User: The target is cell division protein ZapA from a Bacteroidales bacterium.

Target sequence: MMKEDTFKIHLYVADEDFYVEIPKDENEELLYRKAVKEVDRLIRAYRDKYKHSDNTELDFKKLLAMTALHLAKDKMMLQGLKDDSHCLQRIAELDKDLEAFLSKK

Starting nanobody, numbered sequentially: QVQLVESGGGLVQPGGSLRLSCAASGSVFVISIMGWYRQAPGEQRESVASMARLGNTNYADSVKGRFTISRDNAKNTVALQMNSLKPEDTAVYYCHAIELDLFGDKNYWGQGTQVTVSS

Computed backbone of the complex, before any changes:
Amino acid sequence: MMKEDTFKIHLYVADEDFYVEIPKDENEELLYRKAVKEVDRLIRAYRDKYKHSDNTELDFKKLLAMTALHLAKDKMMLQGLKDDSHCLQRIAELDKDLEAFLSKK
Amino acid sequence: QVQLVESGGGLVQPGGSLRLSCAASGSVFVISIMGWYRQAPGEQRESVASMARLGNTNYADSVKGRFTISRDNAKNTVALQMNSLKPEDTAVYYCHAIELDLFGDKNYWGQGTQVTVSS
Repeated sequence: MMKEDTFKIHLYVADEDFYVEIPKDENEELLYRKAVKEVDRLIRAYRDKYKHSDNTELDFKKLLAMTALHLAKDKMMLQGLKDDSHCLQRIAELDKDLEAFLSKK
Repeated sequence: QVQLVESGGGLVQPGGSLRLSCAASGSVFVISIMGWYRQAPGEQRESVASMARLGNTNYADSVKGRFTISRDNAKNTVALQMNSLKPEDTAVYYCHAIELDLFGDKNYWGQGTQVTVSS
């Protein structure tokens, strides 16, 4: 049996409204607020950097996919810091491969 | 282009403290991980401490409990508070940053700052 006092908070992220019920805990709400900021920041960063790319049209669905993938890769890089030399080498190699692809021939 | 500028190295007695600072400047995209590596003469460069943008940290076993990494994401700065310093901490300390971009991650290194722990 859970003893939880909860309350509903409103989140506005990626141009969408979310109402979520969370425990009454200032750290939990802060976590959601930080996450919202980071998602919107990444969407904006990728939009601004790649808005002139001829790669493909940057619609909002693609920006969301890029943001999700960025966050997933970031999480995996953190796990790889425990095997840091291997992980950092793999990330550097991916960077080179992507630059070669984007520079087009 | 991102440039990393370190400061705070120096000479200190065993048991003393130093605080290293590093700032990333230039055309910064998204810096995912910032951290510190060190290299003593004749040894390989080793990770000392690192911190992800959202707060997760890693420390080398040899510095746990003595060193604390902190980061200011708005200023793209990282700091290393080094307490209870030992002679074996003597090394050149390098700031490191990973700029995460799905289409081209980049690794940046500072020029290094000398830390010497000696009587």

Model: All structures and binding effects here are predicted by computation, not measured in a laboratory.

User: The binder's Asn56, in CDR2, rests against the target's Leu78. Say whether asparagine 56 to isoleucine hurts or helps binding.

Model: Neither, as predicted. Isoleucine touches the target's Lys82 instead, and the binder's Tyr37 reaches the target's Leu88 and Ala92, without clear benefit. The starting design remains the current lead.

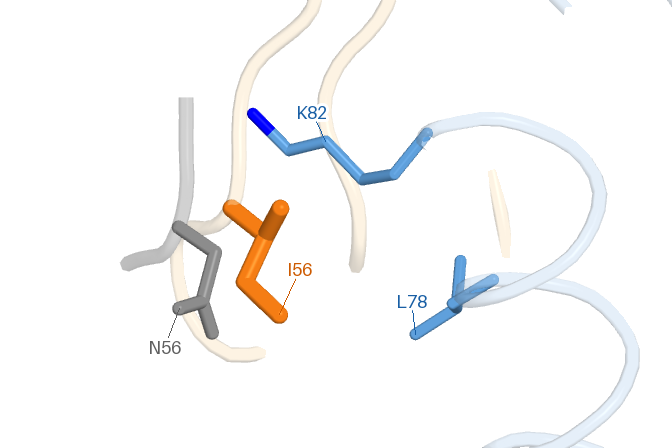
Asparagine 56 to isoleucine near the target's Leu78 and Lys82, with the old side chain gray, the new orange and target residues blue. Here and below, any dashes link polar atoms that lie close in one sampled model; the text follows the consensus of the predictions, so the two can differ.

User: In CDR3, Asp101 forms a salt bridge with the target's Lys49, and both touches and hydrogen-bonds to its Tyr50. Verdict on aspartate 101 to histidine?

Model: Strongly detrimental in the prediction. No reliable pose emerges, perhaps because histidine lacks the negative charge that pairs with Lys49.

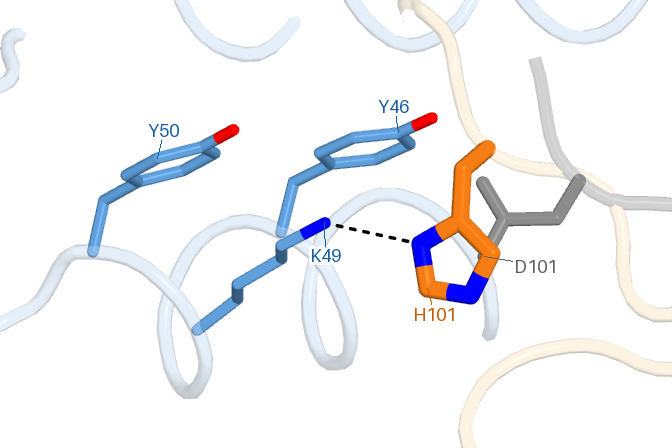
Aspartate 101 to histidine, with the target's Tyr46, Lys49 and Tyr50.

User: Neighboring Leu102 contacts the target's Tyr46, Met66, Leu69 and His70, and its backbone hydrogen-bonds to Tyr46. True or false: leucine 102 to valine would cost some binding.

Model: False; it gains predicted binding and becomes the current lead. Valine keeps every contact except Met66, so a shorter hydrophobic side chain may fit more comfortably.

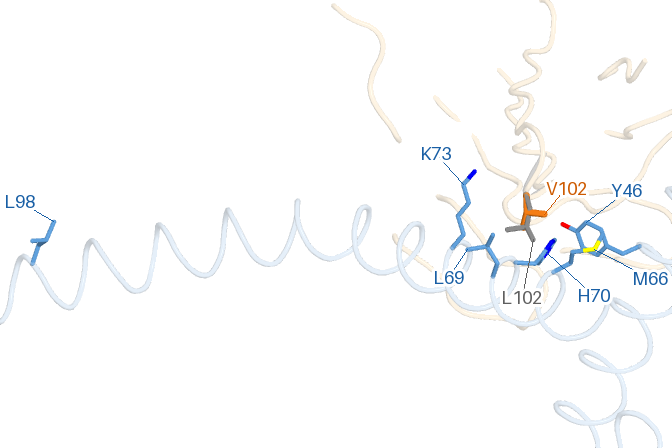
Leucine 102 to valine among the target's Tyr46, Met66, Leu69 and His70.

User: Back to Asp101, partner of the target's Lys49 and Tyr50. Good or bad for binding: aspartate 101 to serine?

Model: Predicted to be bad. Both partners are lost, leaving a backbone hydrogen bond to the target's Lys73. Being small and polar apparently cannot replace the charge.

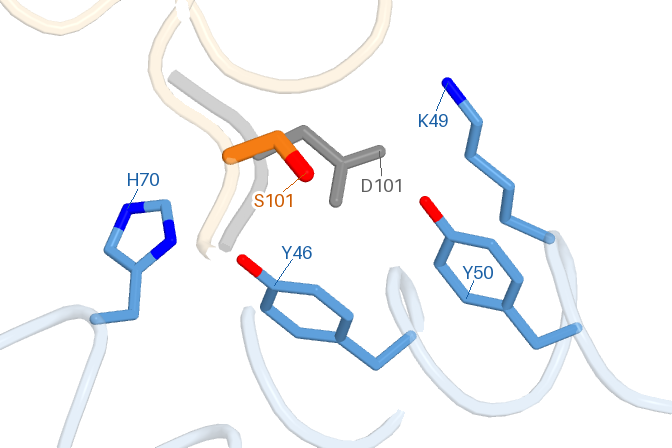
Aspartate 101 to serine, with the target's Tyr46, Lys49 and Tyr50.

User: Arg53 in CDR2 makes a salt bridge with the target's Glu38 but lies against its positively charged Arg41. Does arginine 53 to tyrosine hurt or help?

Model: Neither, computationally. Tyrosine lies against both residues. Losing an attraction and a repulsion together may roughly cancel out.

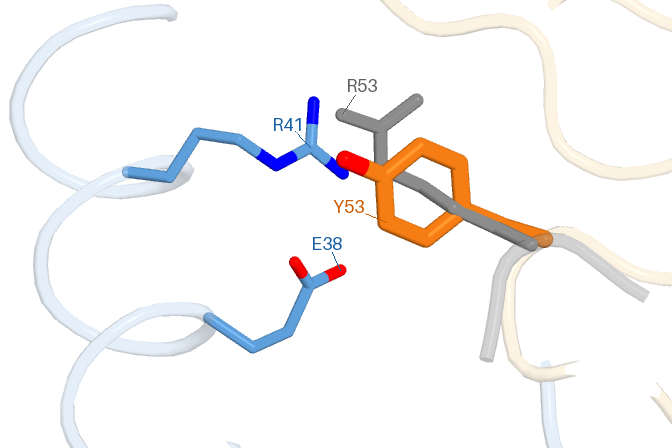
Arginine 53 to tyrosine beside the target's Glu38 and Arg41.

User: The current lead's Val102 touches the target's Tyr46, Leu69 and His70. Verdict on valine 102 to threonine?

Model: Detrimental, as modelled. Threonine adds hydrogen bonds to Tyr46 and the target's Met66 backbone but loses His70. It resembles valine in shape, so this largely hydrophobic spot probably disfavors its hydroxyl.

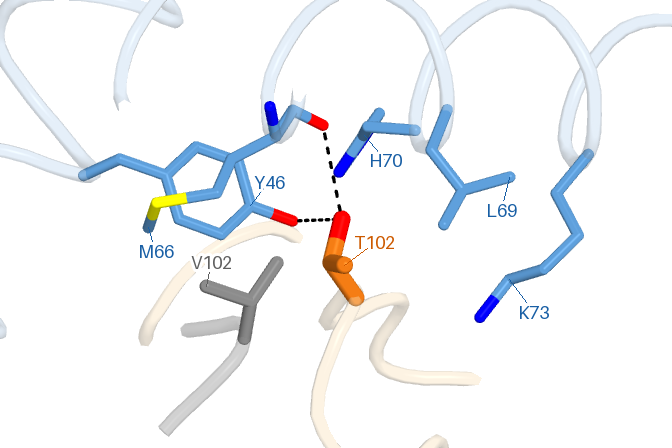
Valine 102 to threonine among the target's Tyr46, Met66, Leu69 and His70.

User: Leu100 in CDR3 sits against the target's His70, Lys73, Asp74 and Met77. True or false: leucine 100 to phenylalanine would cost some binding.

Model: True, predicted binding drops. The His70 contact disappears, and the binder's Ile98 loses Met77. The rigid ring may be too bulky here.

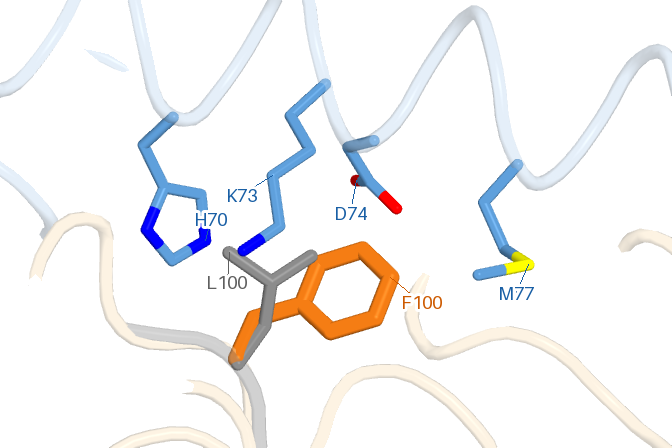
Leucine 100 to phenylalanine by the target's His70, Lys73, Asp74 and Met77, with the old binder laid onto the new pose.

User: Asp101 still pairs with the target's Lys49 and Tyr50. Good or bad: aspartate 101 to valine?

Model: Very bad for predicted binding, with no dependable pose. Valine's side chain offers neither charge nor hydrogen bonds, which likely explains it.

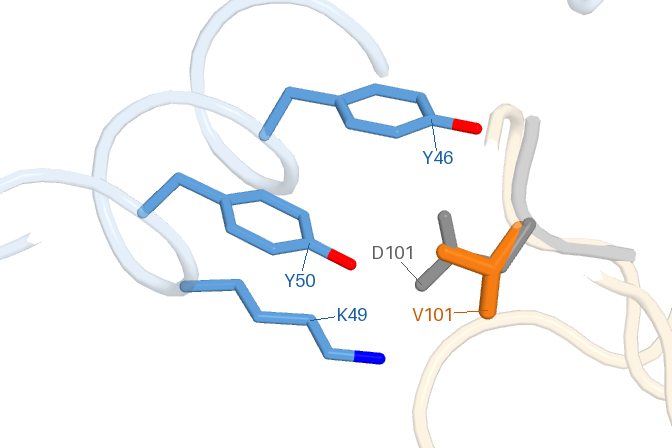
Aspartate 101 to valine, laid onto the earlier design's pose, near the target's Tyr46, Lys49 and Tyr50.

User: At that same position, does aspartate 101 to tyrosine hurt or help?

Model: It hurts greatly in the prediction, and the pose is again uncertain. Every replacement removes the negative charge, and serine may suffer least because it is small and polar.

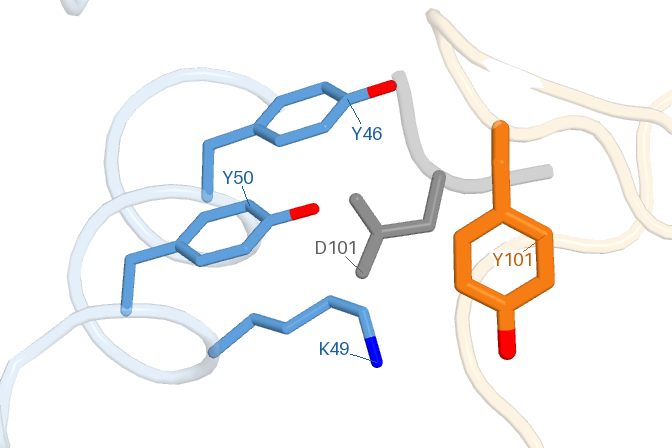
Aspartate 101 to tyrosine, with the target's Tyr46, Lys49 and Tyr50.

User: Val30 in CDR1 touches the target's Leu42 and His70. Verdict on valine 30 to isoleucine?

Model: Predicted neutral. Isoleucine keeps both and adds the target's Ala45. There seems to be room for the extra carbon but little reward, so valine stays.

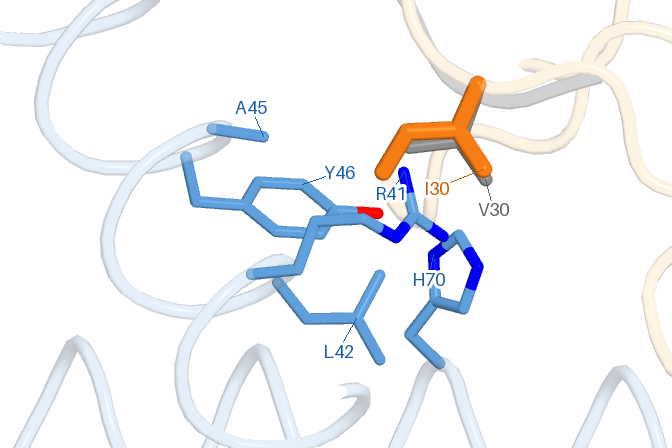
Valine 30 to isoleucine near the target's Leu42, Ala45 and His70, with the old binder laid onto the new pose.

User: Leu54 in CDR2 has no consistent target contact in the current lead. True or false: leucine 54 to valine would cost some binding.

Model: False; predicted binding is retained. Valine only grazes the target's Leu78, so this position probably contributes little. The current lead stands.

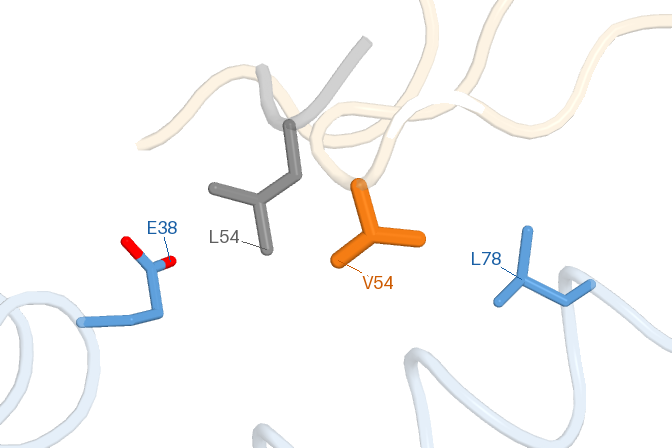
Leucine 54 to valine, with the target's Glu38 and Leu78.

User: Ser50 in CDR2 just brushes the target's Leu81. Good or bad: serine 50 to phenylalanine?

Model: Predicted to be good, and this design becomes the current lead. The ring settles against the target's Leu81 and Lys82, probably filling space serine leaves empty. Lys82 also gains hydrogen bonds with the binder's Asn56 and Thr57 backbone, plus contact with its Asn58, although the binder's Leu100 loses the target's Met77.

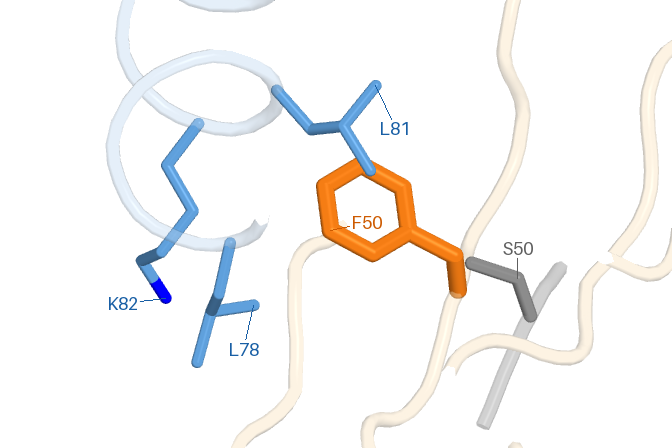
Serine 50 to phenylalanine beside the target's Leu78, Leu81 and Lys82.

User: Asn56 now touches the target's Leu78 and hydrogen-bonds to its Lys82. Say whether asparagine 56 to threonine hurts or helps.

Model: Neither, by prediction, so asparagine stays. Threonine keeps Leu78, while Lys82 loses its hydrogen bonds to binder positions 56 and 57. Those bonds therefore seem dispensable.

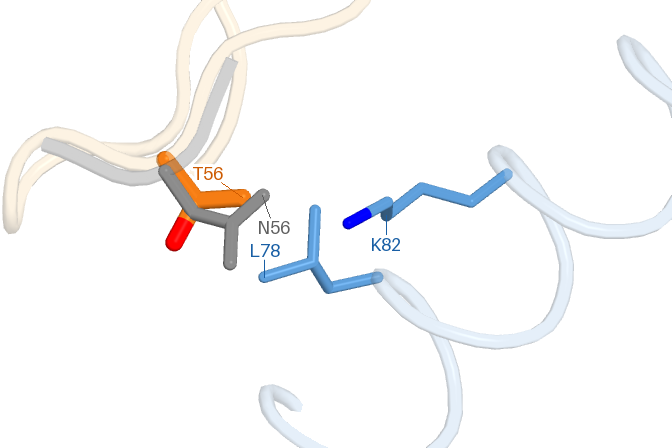
Asparagine 56 to threonine near the target's Leu78 and Lys82.

User: Phe50 lies against the target's Leu81 and Lys82. Verdict on phenylalanine 50 to isoleucine?

Model: Computed to be detrimental. Isoleucine keeps Leu81, but Lys82 loses contact with binder positions 50 and 56 through 58. The binder's Ile33 and Leu100 regain the target's Met77 without compensating. The ring's reach seems to matter beyond hydrophobicity alone.

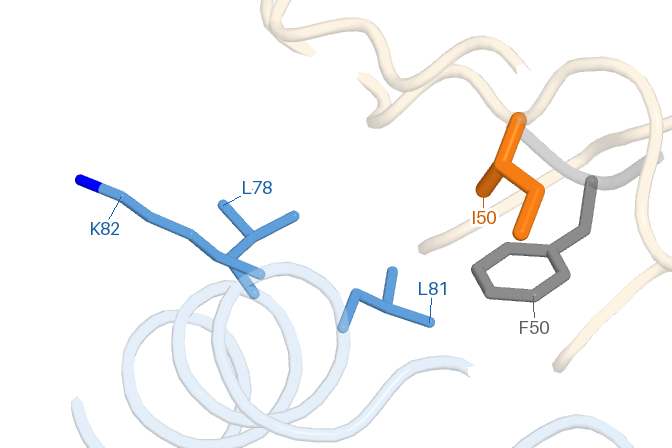
Phenylalanine 50 to isoleucine beside the target's Leu78, Leu81 and Lys82.

User: Ile98 in CDR3 contacts the target's Met77. True or false: isoleucine 98 to proline would cost some binding.

Model: True, much predicted binding is lost. Proline still touches Met77, but despite some new contacts elsewhere, the binder's Val30 loses the target's Leu42 and His70, and its Phe50 loses Lys82. Proline's constrained backbone may distort CDR3 and change how the binder sits.

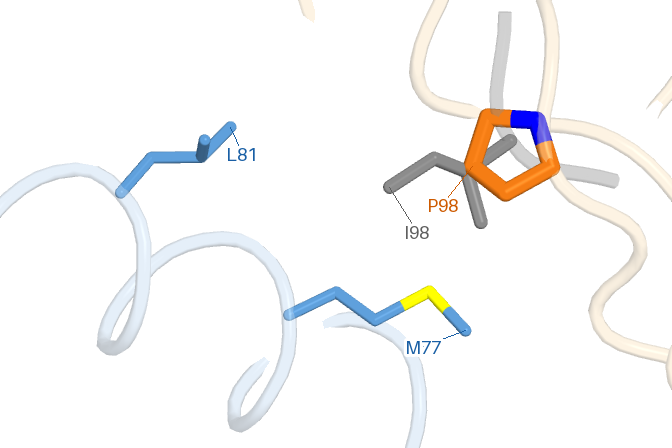
Isoleucine 98 to proline, with the target's Met77 and Leu81.

User: At the same Met77 contact, is isoleucine 98 to threonine good or bad?

Model: Bad, as modelled. Threonine hardly reaches Met77, the pose shifts, and the binder's Phe50 leaves the target's Leu81 and Lys82. Isoleucine's hydrophobic bulk may help hold the binder in position.

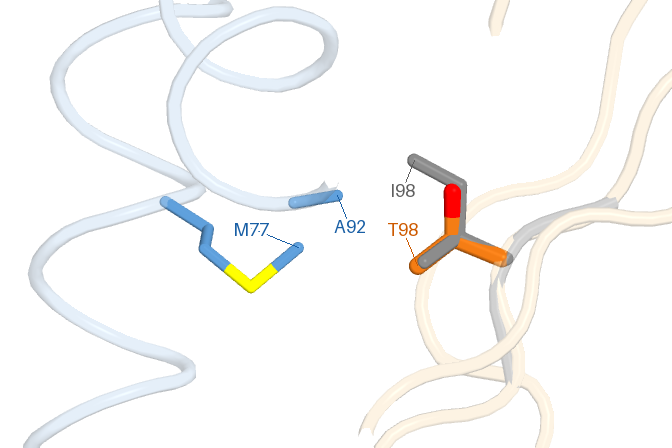
Isoleucine 98 to threonine, with the target's Met77 and Ala92 and the old binder laid onto the new pose.

User: Phe103 in CDR3 rests on the target's Tyr50 and Met66. Does phenylalanine 103 to arginine hurt or help?

Model: It hurts predicted binding. Arginine keeps Tyr50 but loses Met66, which the binder's Val102 picks up. A flexible, charged side chain probably suits this hydrophobic patch less well.

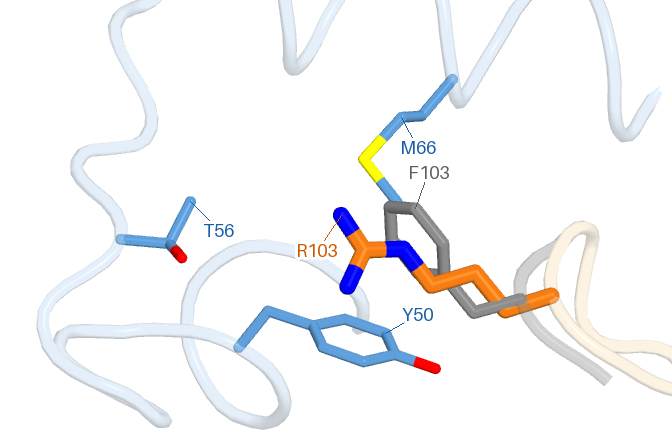
Phenylalanine 103 to arginine near the target's Tyr50 and Met66.

User: Which design is best overall?

Model: The one carrying two mutations, leucine 102 to valine and serine 50 to phenylalanine. Its predicted binding is far better than the starting design's, with moderate confidence in the interface.

Final sequence: QVQLVESGGGLVQPGGSLRLSCAASGSVFVISIMGWYRQAPGEQRESVAFMARLGNTNYADSVKGRFTISRDNAKNTVALQMNSLKPEDTAVYYCHAIELDVFGDKNYWGQGTQVTVSS

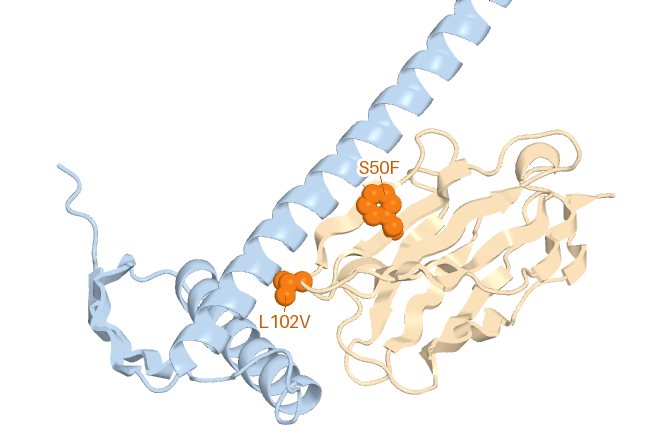
The final complex, with the target pale blue, the binder pale orange and the changed side chains as orange spheres.

User: What does this target want from a binder?

Model: The predictions favor a CDR3 that fits closely against the target's helices. That means negatively charged Asp101 facing the target's Lys49 and Tyr50, and compact, hydrophobic Val102 by its Tyr46, Leu69 and His70. Around them, Ile98 suits the target's Met77, Leu100 its His70, Lys73 and Asp74, and Phe103 its Tyr50 and Met66. In CDR2, they favor aromatic Phe50 against the target's Leu81 and Lys82.

Binder positions 30, 53, 54 and 56 tolerate the mutations tried. The predictions argue against removing the charge at 101, polar side chains at 98, 102 or 103, proline at 98, phenylalanine at 100, and shrinking the side chain at 50.